The target was the phosphorelay protein LuxU from Vibrio vulnificus, represented by this sequence: MELLNQKKIASLTEEIGADNVPVLLEIFLSELESYLKVLCDATYSDKLVYLKDISHALKSSAASFGADALCHFAVEIDTRAKEGDALDETQDVVAMIDRLHQTQQAYLSWQANGF

The starting binder was a nanobody with this sequence: EVQLVESGGGLVQPGRSLTLSCAASGFTFESTYFGWYRQAPGKQRELVAAIYYDFASPADSVKGRFTISRDNAKNSIYLQMNSLRPEDTALYYCAAGEPTETRVNDYWGQGTQVTVSS

Folding the sequences together gives this model.
């Protein structure tokens, strides 16, 4: 799975127009930043509940922007949560933090290089 | 051969500032969780501040006075302590591990003493 699917970004650009993509991407990156801030906060006590909530939200937002690796992981977590499978704060929260950070960095690099 | 080495502790007057440093080796530094913890005599060790990537999390008791930071080029973590109070007197530890408030960190430094007294 790709961190940044350029074909999906190109399709989004055709659908909504090139002028609108930067605005929506900035909203998406702000969403990622807010999730990272909470999950990385050593004093936040309900990280598994938060992980379930953001995984549900990320399924559609990550898909829309071609963040396929993040979307796939969000679907996995959301499915496990709904099926009553155990989530692990050490493994699943850390994995989401790393995926959010990798995704954020991929889009920031793409913007900086005109990629 | 993971190592964490604290420095910068000492005796300071109330209201003054102090900067603690922690040199880290044997880590993938940029992606590692780091924290400063403290233990006063007769008390349990407590989180002071943590940092994971660029996200800092000071404990409520020091919010607004203490700032944690990192320098990836120097493999170092810092604790800037401002407006020091006698209740900040403790042995301060640098730790590395998973970013959870309830988990024991995998690695600890030896500690550096901070004493705030007239």
């Amino acid at each position: 799975m790709e961190l940044l699917n350029q074909k999906k970004i190109a399709s989004l650009t055709e659908e909504i127009g090139a002028d609108n993509v930067p605005v929506l991407l900035e909203i998406f990156l702000s969403e990622l930043e807010s999730y990272l801030k909470v999950l990385c906060d050593a004093t936040y006590s309900d990280k598994l509940v938060y992980l379930k909530d953001i995984s549900h939200a990320l399924k559609s937002s990550a898909a829309s922007f071609g963040a396929d690796a993040l979307c796939h992981f969000a679907v996995e977590i959301d499915t496990r949560a709904k099926e009553g499978d155990a989530l692990d704060e050490t493994q699943d929260v850390v994995a989401m933090i790393d995926r959010l950070h990798q995704t954020q960095q991929a889009y920031l690099s793409w913007q900086a290089n005109g990629f | 051969e993971v190592q964490l080495v604290e420095s910068g502790g000492g005796l300071v007057q109330p209201g003054r500032s102090l900067t603690l440093s922690c040199a880290a080796s044997g880590f993938t530094f940029e992606s590692t969780y780091f924290g400063w913890y403290r233990q006063a005599p007769g008390k349990q060790r407590e989180l002071v501040a943590a940092i994971y990537y660029d996200f800092a999390s000071p404990a409520d008791s020091v919010k607004g006075r203490f700032t944690i930071s990192r320098d990836n080029a120097k493999n170092s973590i810092y604790l800037q302590m401002n407006s020091l109070r006698p209740e900040d007197t403790a042995l301060y530890y640098c730790a590395a591990g998973e970013p959870t408030e309830t988990r024991v960190n995998d690695y600890w430094g030896q500690g550096t003493q901070v004493t705030v007294s007239s």

The site lay mainly on two helical stretches of LuxU, Glu33 to Cys40 and Thr90 to Gln104, and on the loop from Asp41 to Thr43. The nanobody's second complementarity-determining region (CDR2) laid Tyr52, Tyr53 and Phe55 against these helices, while CDR1 touched the target's Ala42 and CDR3 reached the target's Thr90 and Val94. Residues are numbered sequentially along each chain, not by an antibody scheme. All structures and binding effects described here were computed rather than measured, and however plausible, they remain predictions.

The first design changed serine 31 to arginine in CDR1, where the serine had made no steady contact with LuxU. Affinity was expected to stay about the same. Arg31 formed a salt bridge with the target's Asp98, and the nanobody shifted and gained hydrogen bonds elsewhere. These contacts did not explain the lack of benefit, and the starting sequence remained the current lead.

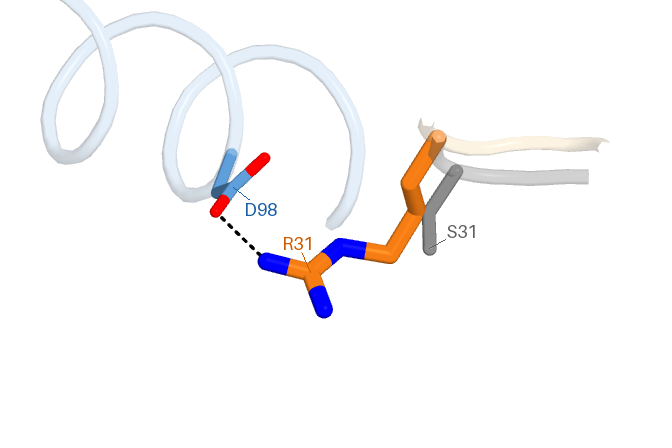
Serine 31 to arginine beside LuxU Asp98, with the old side chain in gray, the new one in orange and the target in blue. In every panel, a dashed line is a polar contact in that particular model; the text follows the consensus of the predictions, so the two can differ.

Changing phenylalanine 55 to leucine replaced a ring that had rested against the target's Glu33, Leu36, Lys37 and Cys40. This was expected to reduce affinity greatly. The nanobody could no longer be placed reliably on LuxU, which suggested that the smaller leucine, though also hydrophobic, covered too little of this helix.

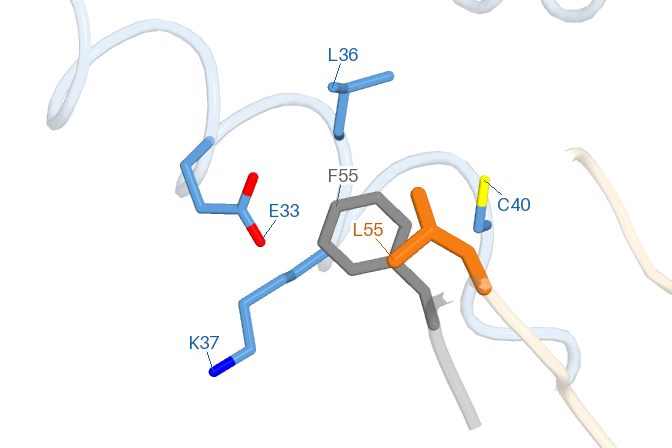
Phenylalanine 55 to leucine, with LuxU Glu33, Leu36, Lys37 and Cys40.

In CDR3, glycine 97 to alanine added a methyl group at a position with no lasting target contact. The change was expected to enhance affinity greatly, and this design became the current lead. Ala97 met the target's Val94 in a shifted pose. The binder's Tyr33 gained contacts with LuxU Val94 and Ile97, and its Tyr52 with LuxU His101, although its Tyr53 let go of LuxU Ile97 and Asp98. The methyl may have filled a small hydrophobic gap, stiffened the loop, or both.

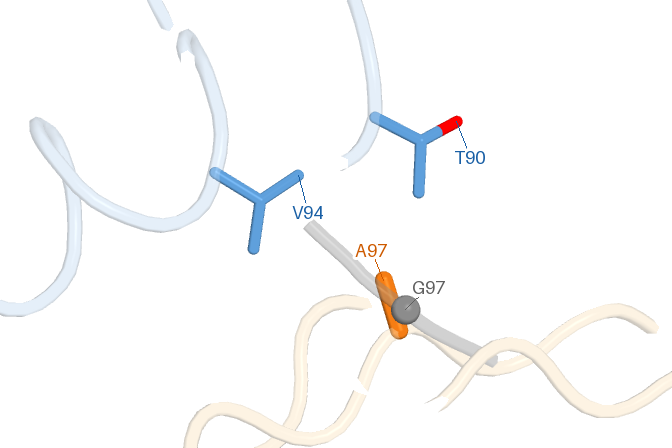
Glycine 97 to alanine near LuxU Thr90 and Val94, with the old binder laid onto the new pose.

The next design combined phenylalanine 55 to lysine with proline 58 to glutamine, both in CDR2. The ring had covered the target's Glu33 to Cys40 patch, while the proline had only grazed its Ala42 and Thr43. A large reduction in affinity was expected. Lys55 formed a salt bridge with LuxU Glu33 but lost contact with LuxU Lys37, and Gln58 stayed peripheral. The charge pair probably could not replace aromatic packing, though the two changes were not separated.

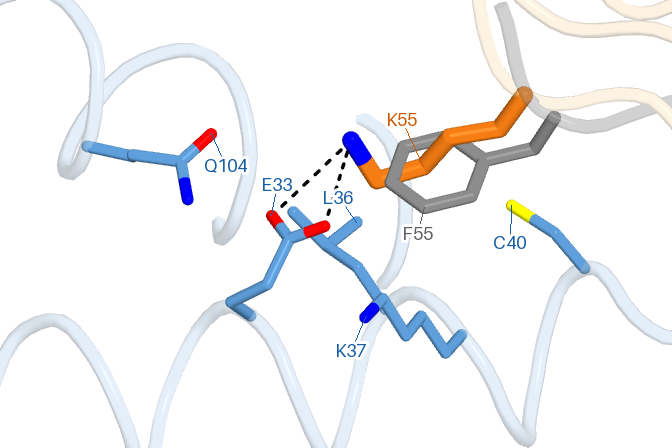
Phenylalanine 55 to lysine among LuxU Glu33, Leu36, Lys37 and Cys40.

Asparagine 105 to tyrosine altered a CDR3 residue that had no regular partner on the target. It was expected to reduce affinity. The tyrosine found no partner either, and the neighboring binder residue Asp106 lost its contact with LuxU Thr90, so the bulky ring may have disturbed the loop.

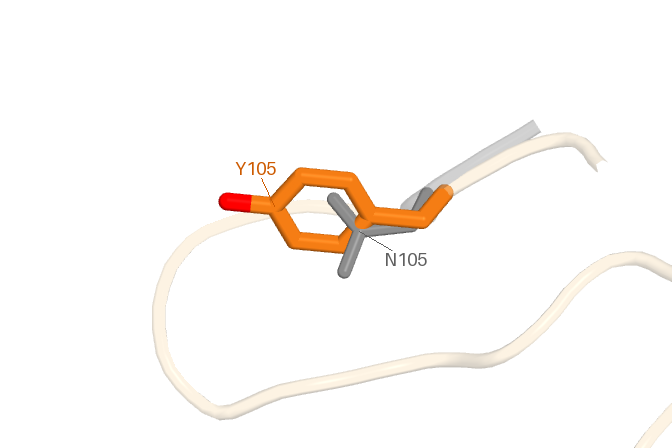
Asparagine 105 to tyrosine, with no target residue close enough to be drawn.

Proline 99 to arginine was paired with aspartate 106 to threonine. These CDR3 residues had touched the target's Asp98 and Thr90, respectively. Together the changes were expected to reduce affinity sharply, and no dependable binding pose emerged. Losing the proline's rigidity could have unsettled the loop, but either change might have been responsible.

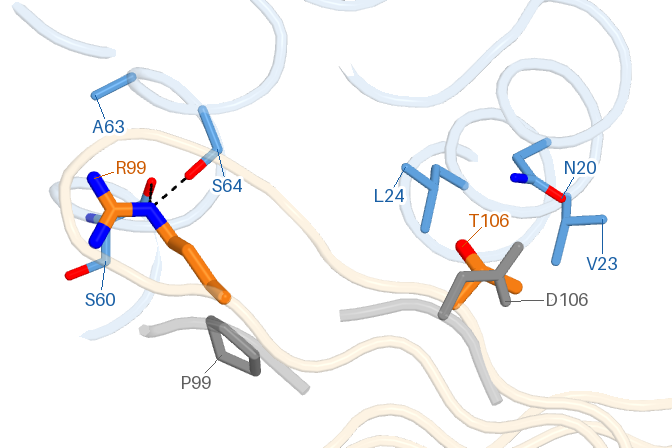
Proline 99 to arginine and aspartate 106 to threonine, with the old binder laid onto the new pose and LuxU Asn20, Val23, Leu24, Ser60, Ala63 and Ser64 drawn.

Another design joined serine 31 to arginine with phenylalanine 55 to tyrosine. The serine had lacked a stable contact, whereas the phenylalanine had lain across the target's Glu33 to Cys40 patch. The pair was expected to enhance affinity, and both changes joined Ala97 in the current lead. Arg31 lay against LuxU Asp98 and formed a salt bridge with it. Tyr55 kept the ring's packing and added a hydrogen bond to LuxU Glu33. Each offered a suitable partner to an acidic side chain, and neither could be credited alone.

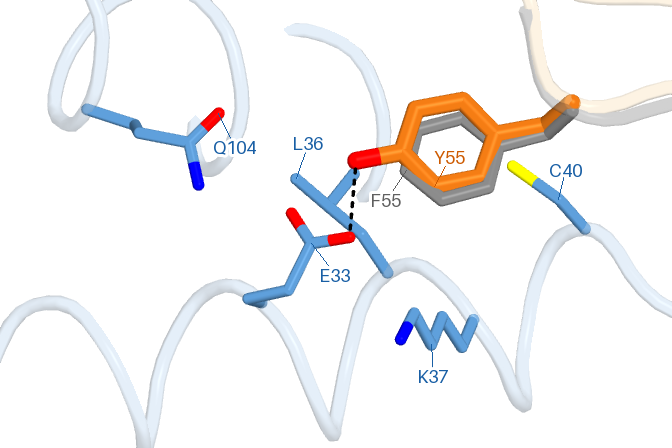
Phenylalanine 55 to tyrosine, with LuxU Glu33, Leu36, Lys37 and Cys40.

In CDR1, tyrosine 33 to isoleucine replaced a ring that had pressed against the target's Val94 and Ile97. Affinity was expected to fall. Isoleucine kept both contacts, but others lapsed, including those of the binder's framework Leu47 with LuxU Ala42 and of its Tyr52 with LuxU His101. The larger ring may have helped seat the surrounding interface.

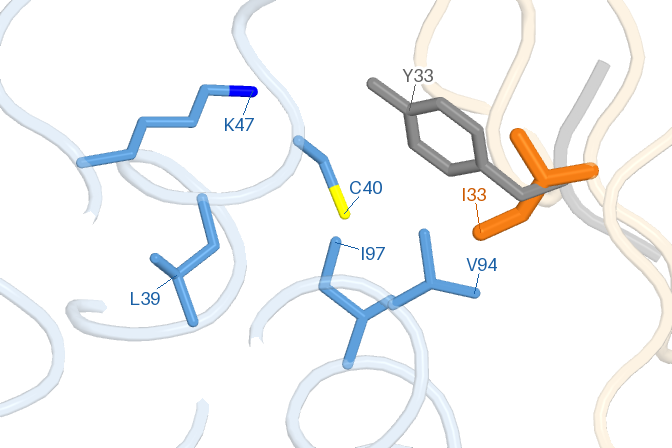
Tyrosine 33 to isoleucine near LuxU Cys40, Val94 and Ile97.

Aspartate 106 to glutamate lengthened a side chain that had touched the target's Thr90. This was expected to leave affinity essentially unchanged, and it was not kept. Glu106 gained a hydrogen bond to that threonine but came near LuxU Asp88, where repulsion between negative charges may have canceled the gain.

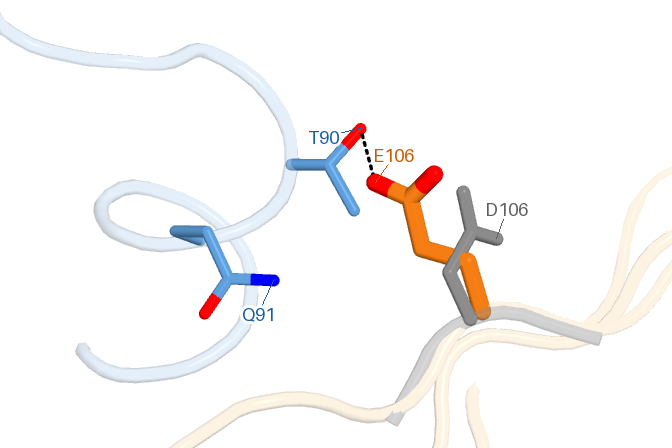
Aspartate 106 to glutamate beside LuxU Thr90 and Gln91.

Valine 104 to leucine enlarged a CDR3 residue that had nestled against the target's Gln91, Val94 and Ala95, with a backbone hydrogen bond to that glutamine. The design was expected to reduce affinity greatly. The pose shifted, leaving Leu104 only brushing LuxU Ala42 and drawing the binder's Tyr33 off LuxU Val94 and Ile97. The space apparently suited the short, beta-branched valine but not a longer side chain.

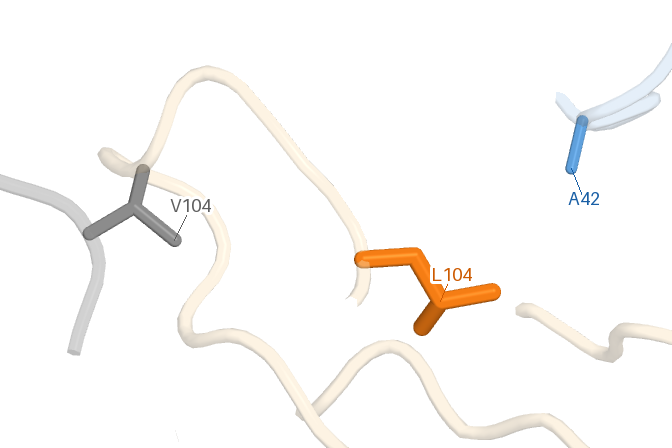
Valine 104 to leucine near LuxU Ala42, with the old binder laid onto the new pose.

Tyrosine 33 to serine came together with tyrosine 55 to tryptophan. The first ring had touched the target's Val94 and Ile97, and the second had covered its Glu33 to Cys40 patch. Reduced affinity was expected. Ser33 scarcely reached LuxU Val94, while Trp55 preserved the packing but lacked the hydrogen bond to LuxU Glu33. Either loss could have outweighed the contacts gained by the binder's Tyr53.

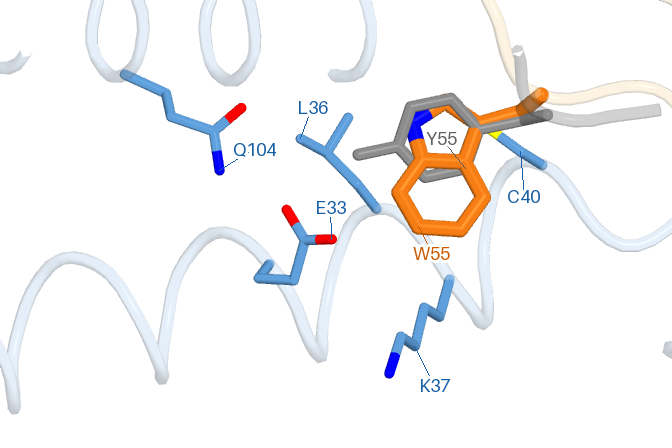
Tyrosine 55 to tryptophan, with LuxU Glu33, Leu36, Lys37 and Cys40.

Arginine 31 to serine and tyrosine 55 to leucine changed the partners of the target's Asp98 and its Glu33 to Cys40 patch, respectively. The combination was expected to reduce affinity. Ser31 made no steady contact, and Leu55 reached only LuxU Lys37 and Cys40. The lost salt bridge, hydrogen bond and packing were all plausible causes, though their shares were unknown.

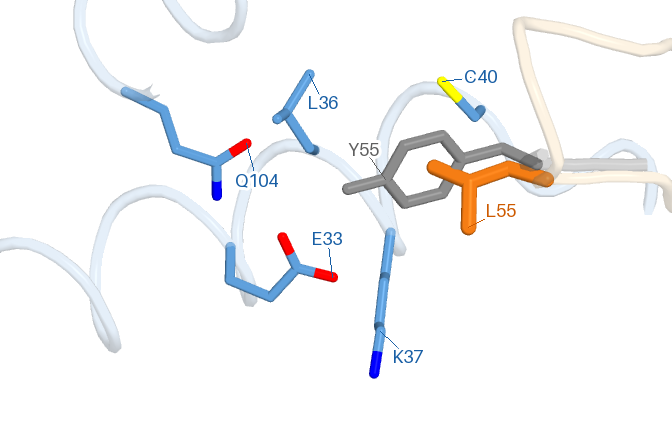
Tyrosine 55 to leucine among LuxU Glu33, Leu36, Lys37 and Cys40.

In CDR2, tyrosine 53 to arginine replaced a ring that had leaned on the target's His101. Little change in affinity was expected, and the current lead stood. Arg53 kept that contact and added a hydrogen bond to the histidine. This gain was perhaps offset as the binder's Tyr55 lost packing against LuxU Glu33 and its Ser57 parted from LuxU Asp41.

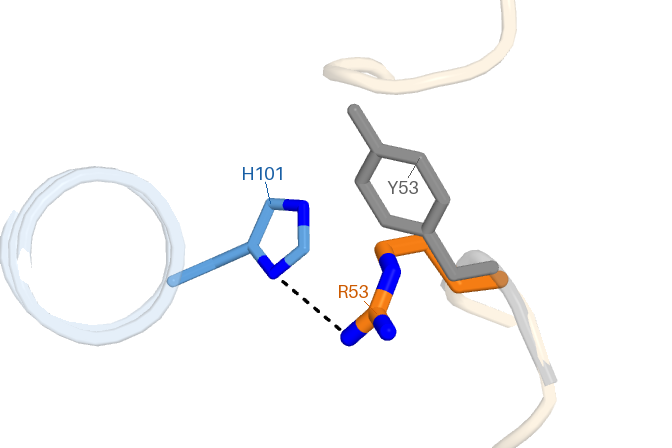
Tyrosine 53 to arginine beside LuxU His101.

The next design carried proline 58 to histidine and proline 99 to asparagine. The former had skimmed the target's Ala42 and Thr43, and the latter had rested on its Asp98. These changes were expected to reduce affinity. His58 remained marginal, while Asn99 hydrogen-bonded to LuxU Gln91 and Asp98 and touched LuxU Val94. However, the binder lost its Arg31 salt bridge and the packing of its Tyr33 on LuxU Val94 and Ile97. The rearrangement seemed to cost more than it returned, whichever change drove it.

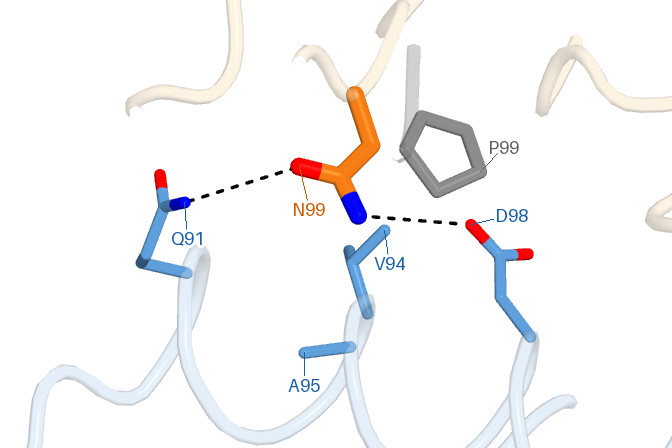
Proline 99 to asparagine, with LuxU Gln91, Val94, Ala95 and Asp98.

Arginine 31 to phenylalanine put a neutral ring in place of the charge paired with the target's Asp98. The expected effect was reduced affinity. Phe31 settled against LuxU His101 instead, and the binder's Ser57 lost contacts with the target's loop. Ring packing was probably a poor exchange for the salt bridge in this pose.

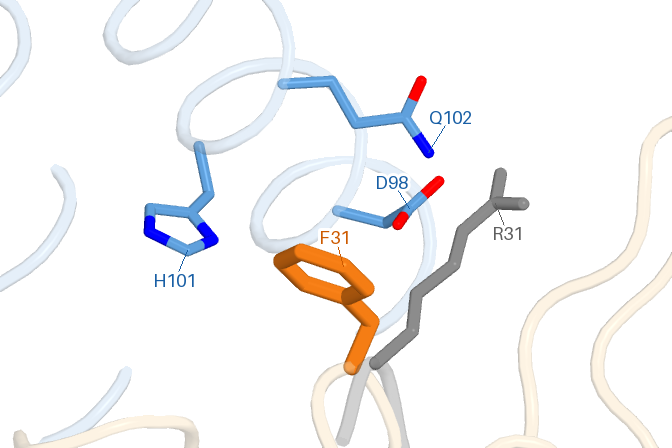
Arginine 31 to phenylalanine near LuxU Asp98, His101 and Gln102.

Proline 58 to tyrosine changed a residue in only glancing contact with the target's Ala42 and Thr43. It was expected to enhance affinity slightly, and the design became the current lead. Tyr58 itself merely brushed LuxU Thr43. Elsewhere, the binder's Tyr33 gained a hydrogen bond to the backbone of LuxU Cys40 and its Leu47 reached LuxU Thr43, while its Tyr33 and Ser57 gave up other contacts. Any benefit was probably indirect, through a small adjustment of CDR2.

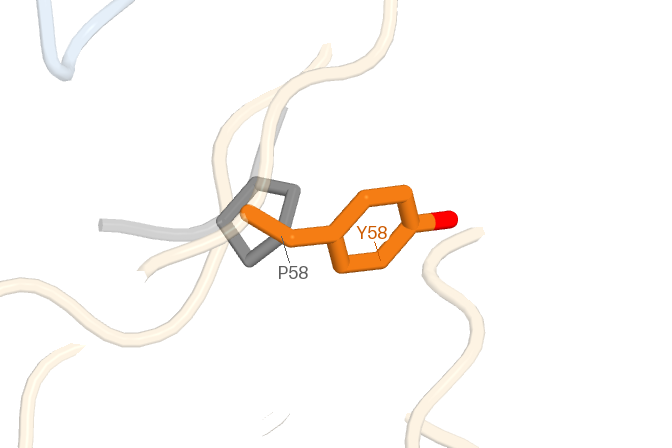
Proline 58 to tyrosine, with no target residue near enough to be drawn.

Tyrosine 55 to leucine was then tried alone. The tyrosine had spanned the target's Glu33, Leu36, Lys37 and Cys40 and hydrogen-bonded to the glutamate. This change was expected to reduce affinity. Leu55 retained only the contact with LuxU Cys40, again suggesting that leucine lacked the breadth this surface called for.

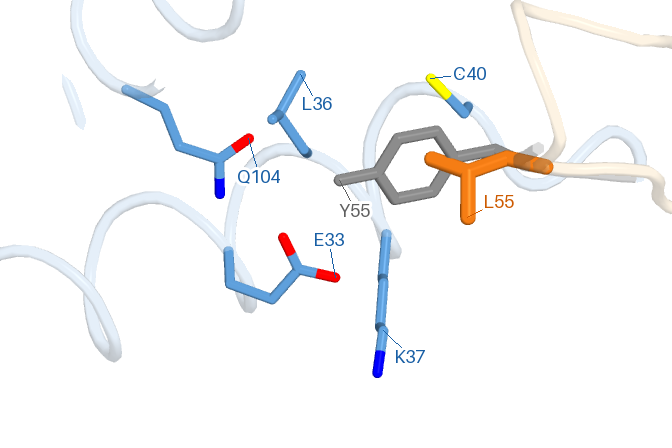
Tyrosine 55 to leucine, with LuxU Glu33, Leu36, Lys37 and Cys40.

Valine 104 to leucine was repeated with Tyr58 in place. Here the valine had contacted the target's Thr90, Gln91, Val94 and Ala95 and kept its backbone hydrogen bond. Affinity was expected to drop steeply. Leu104 held no steady contact, and the binder's Tyr33 and Leu47 lost some of their earlier packing. As before, a snug fit around valine was the likely explanation.

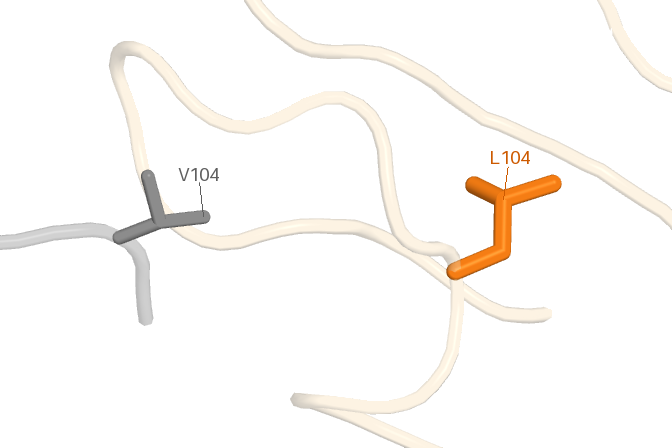
Valine 104 to leucine, with the old binder laid onto the new pose and no target residue close enough to be drawn.

Tyrosine 53 to arginine was also repeated on the current lead, where the ring still rested on the target's His101. This time it was expected to reduce affinity. Arg53 made a salt bridge with LuxU Glu33 and hydrogen bonds to LuxU His101 and Gln104, but the binder's Tyr55 lost packing against that glutamate and its Leu47 left LuxU Thr43. As in the earlier attempt, arginine's polar contacts seemed to come at the expense of existing ones.

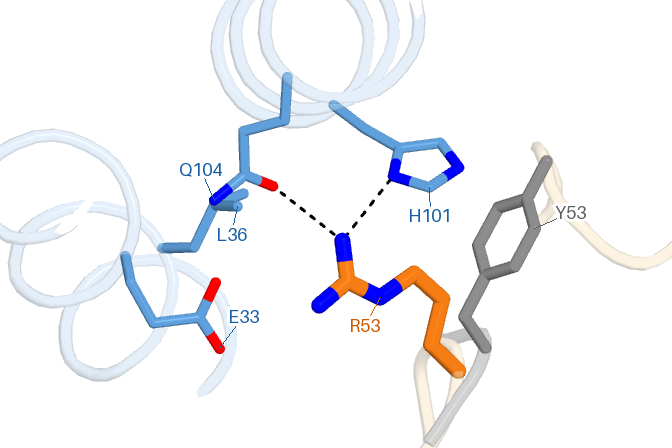
Tyrosine 53 to arginine among LuxU Glu33, Leu36, His101 and Gln104.

The best design overall carried serine 31 to arginine, phenylalanine 55 to tyrosine, proline 58 to tyrosine and glycine 97 to alanine. Together these changes were expected to enhance affinity greatly over the start, and the interface was predicted with confidence.

Its sequence was: EVQLVESGGGLVQPGRSLTLSCAASGFTFERTYFGWYRQAPGKQRELVAAIYYDYASYADSVKGRFTISRDNAKNSIYLQMNSLRPEDTALYYCAAAEPTETRVNDYWGQGTQVTVSS

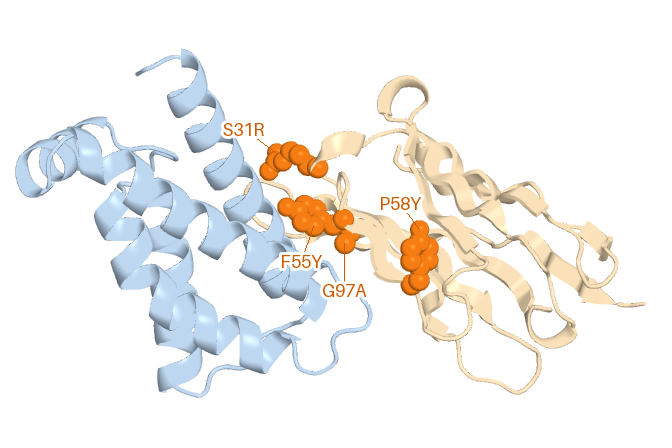
The whole final complex, with LuxU in pale blue, the nanobody in pale orange and the side chains that differ from the start as orange spheres.

The predictions favored a binder that met one LuxU helix with an aromatic ring and the other with small, closely fitted side chains. Binder position 55 called for phenylalanine or tyrosine across the target's Glu33 to Cys40 patch, with tyrosine also able to bond to the glutamate. Around the target's Val94, alanine was favored at binder position 97, where it gave the largest predicted gain, and valine at position 104. The binder's Tyr33 and Tyr52 spanned the two helices, and its Tyr53 covered LuxU His101. Arginine at position 31 suited the target's Asp98, although it brought no predicted gain alone in the starting design, and tyrosine at position 58 was a minor refinement.

The predictions argued against leucine at binder positions 55 or 104, isoleucine at 33, phenylalanine at 31 and tyrosine at 105, and gave no reason to put arginine at 53. Replacing the binder's Pro99 was also unfavorable, though it was tried only alongside other changes. Extra salt bridges and hydrogen bonds were not enough by themselves, and the predictions favored adding them only where the aromatic packing and the close fit of CDR3 were largely preserved.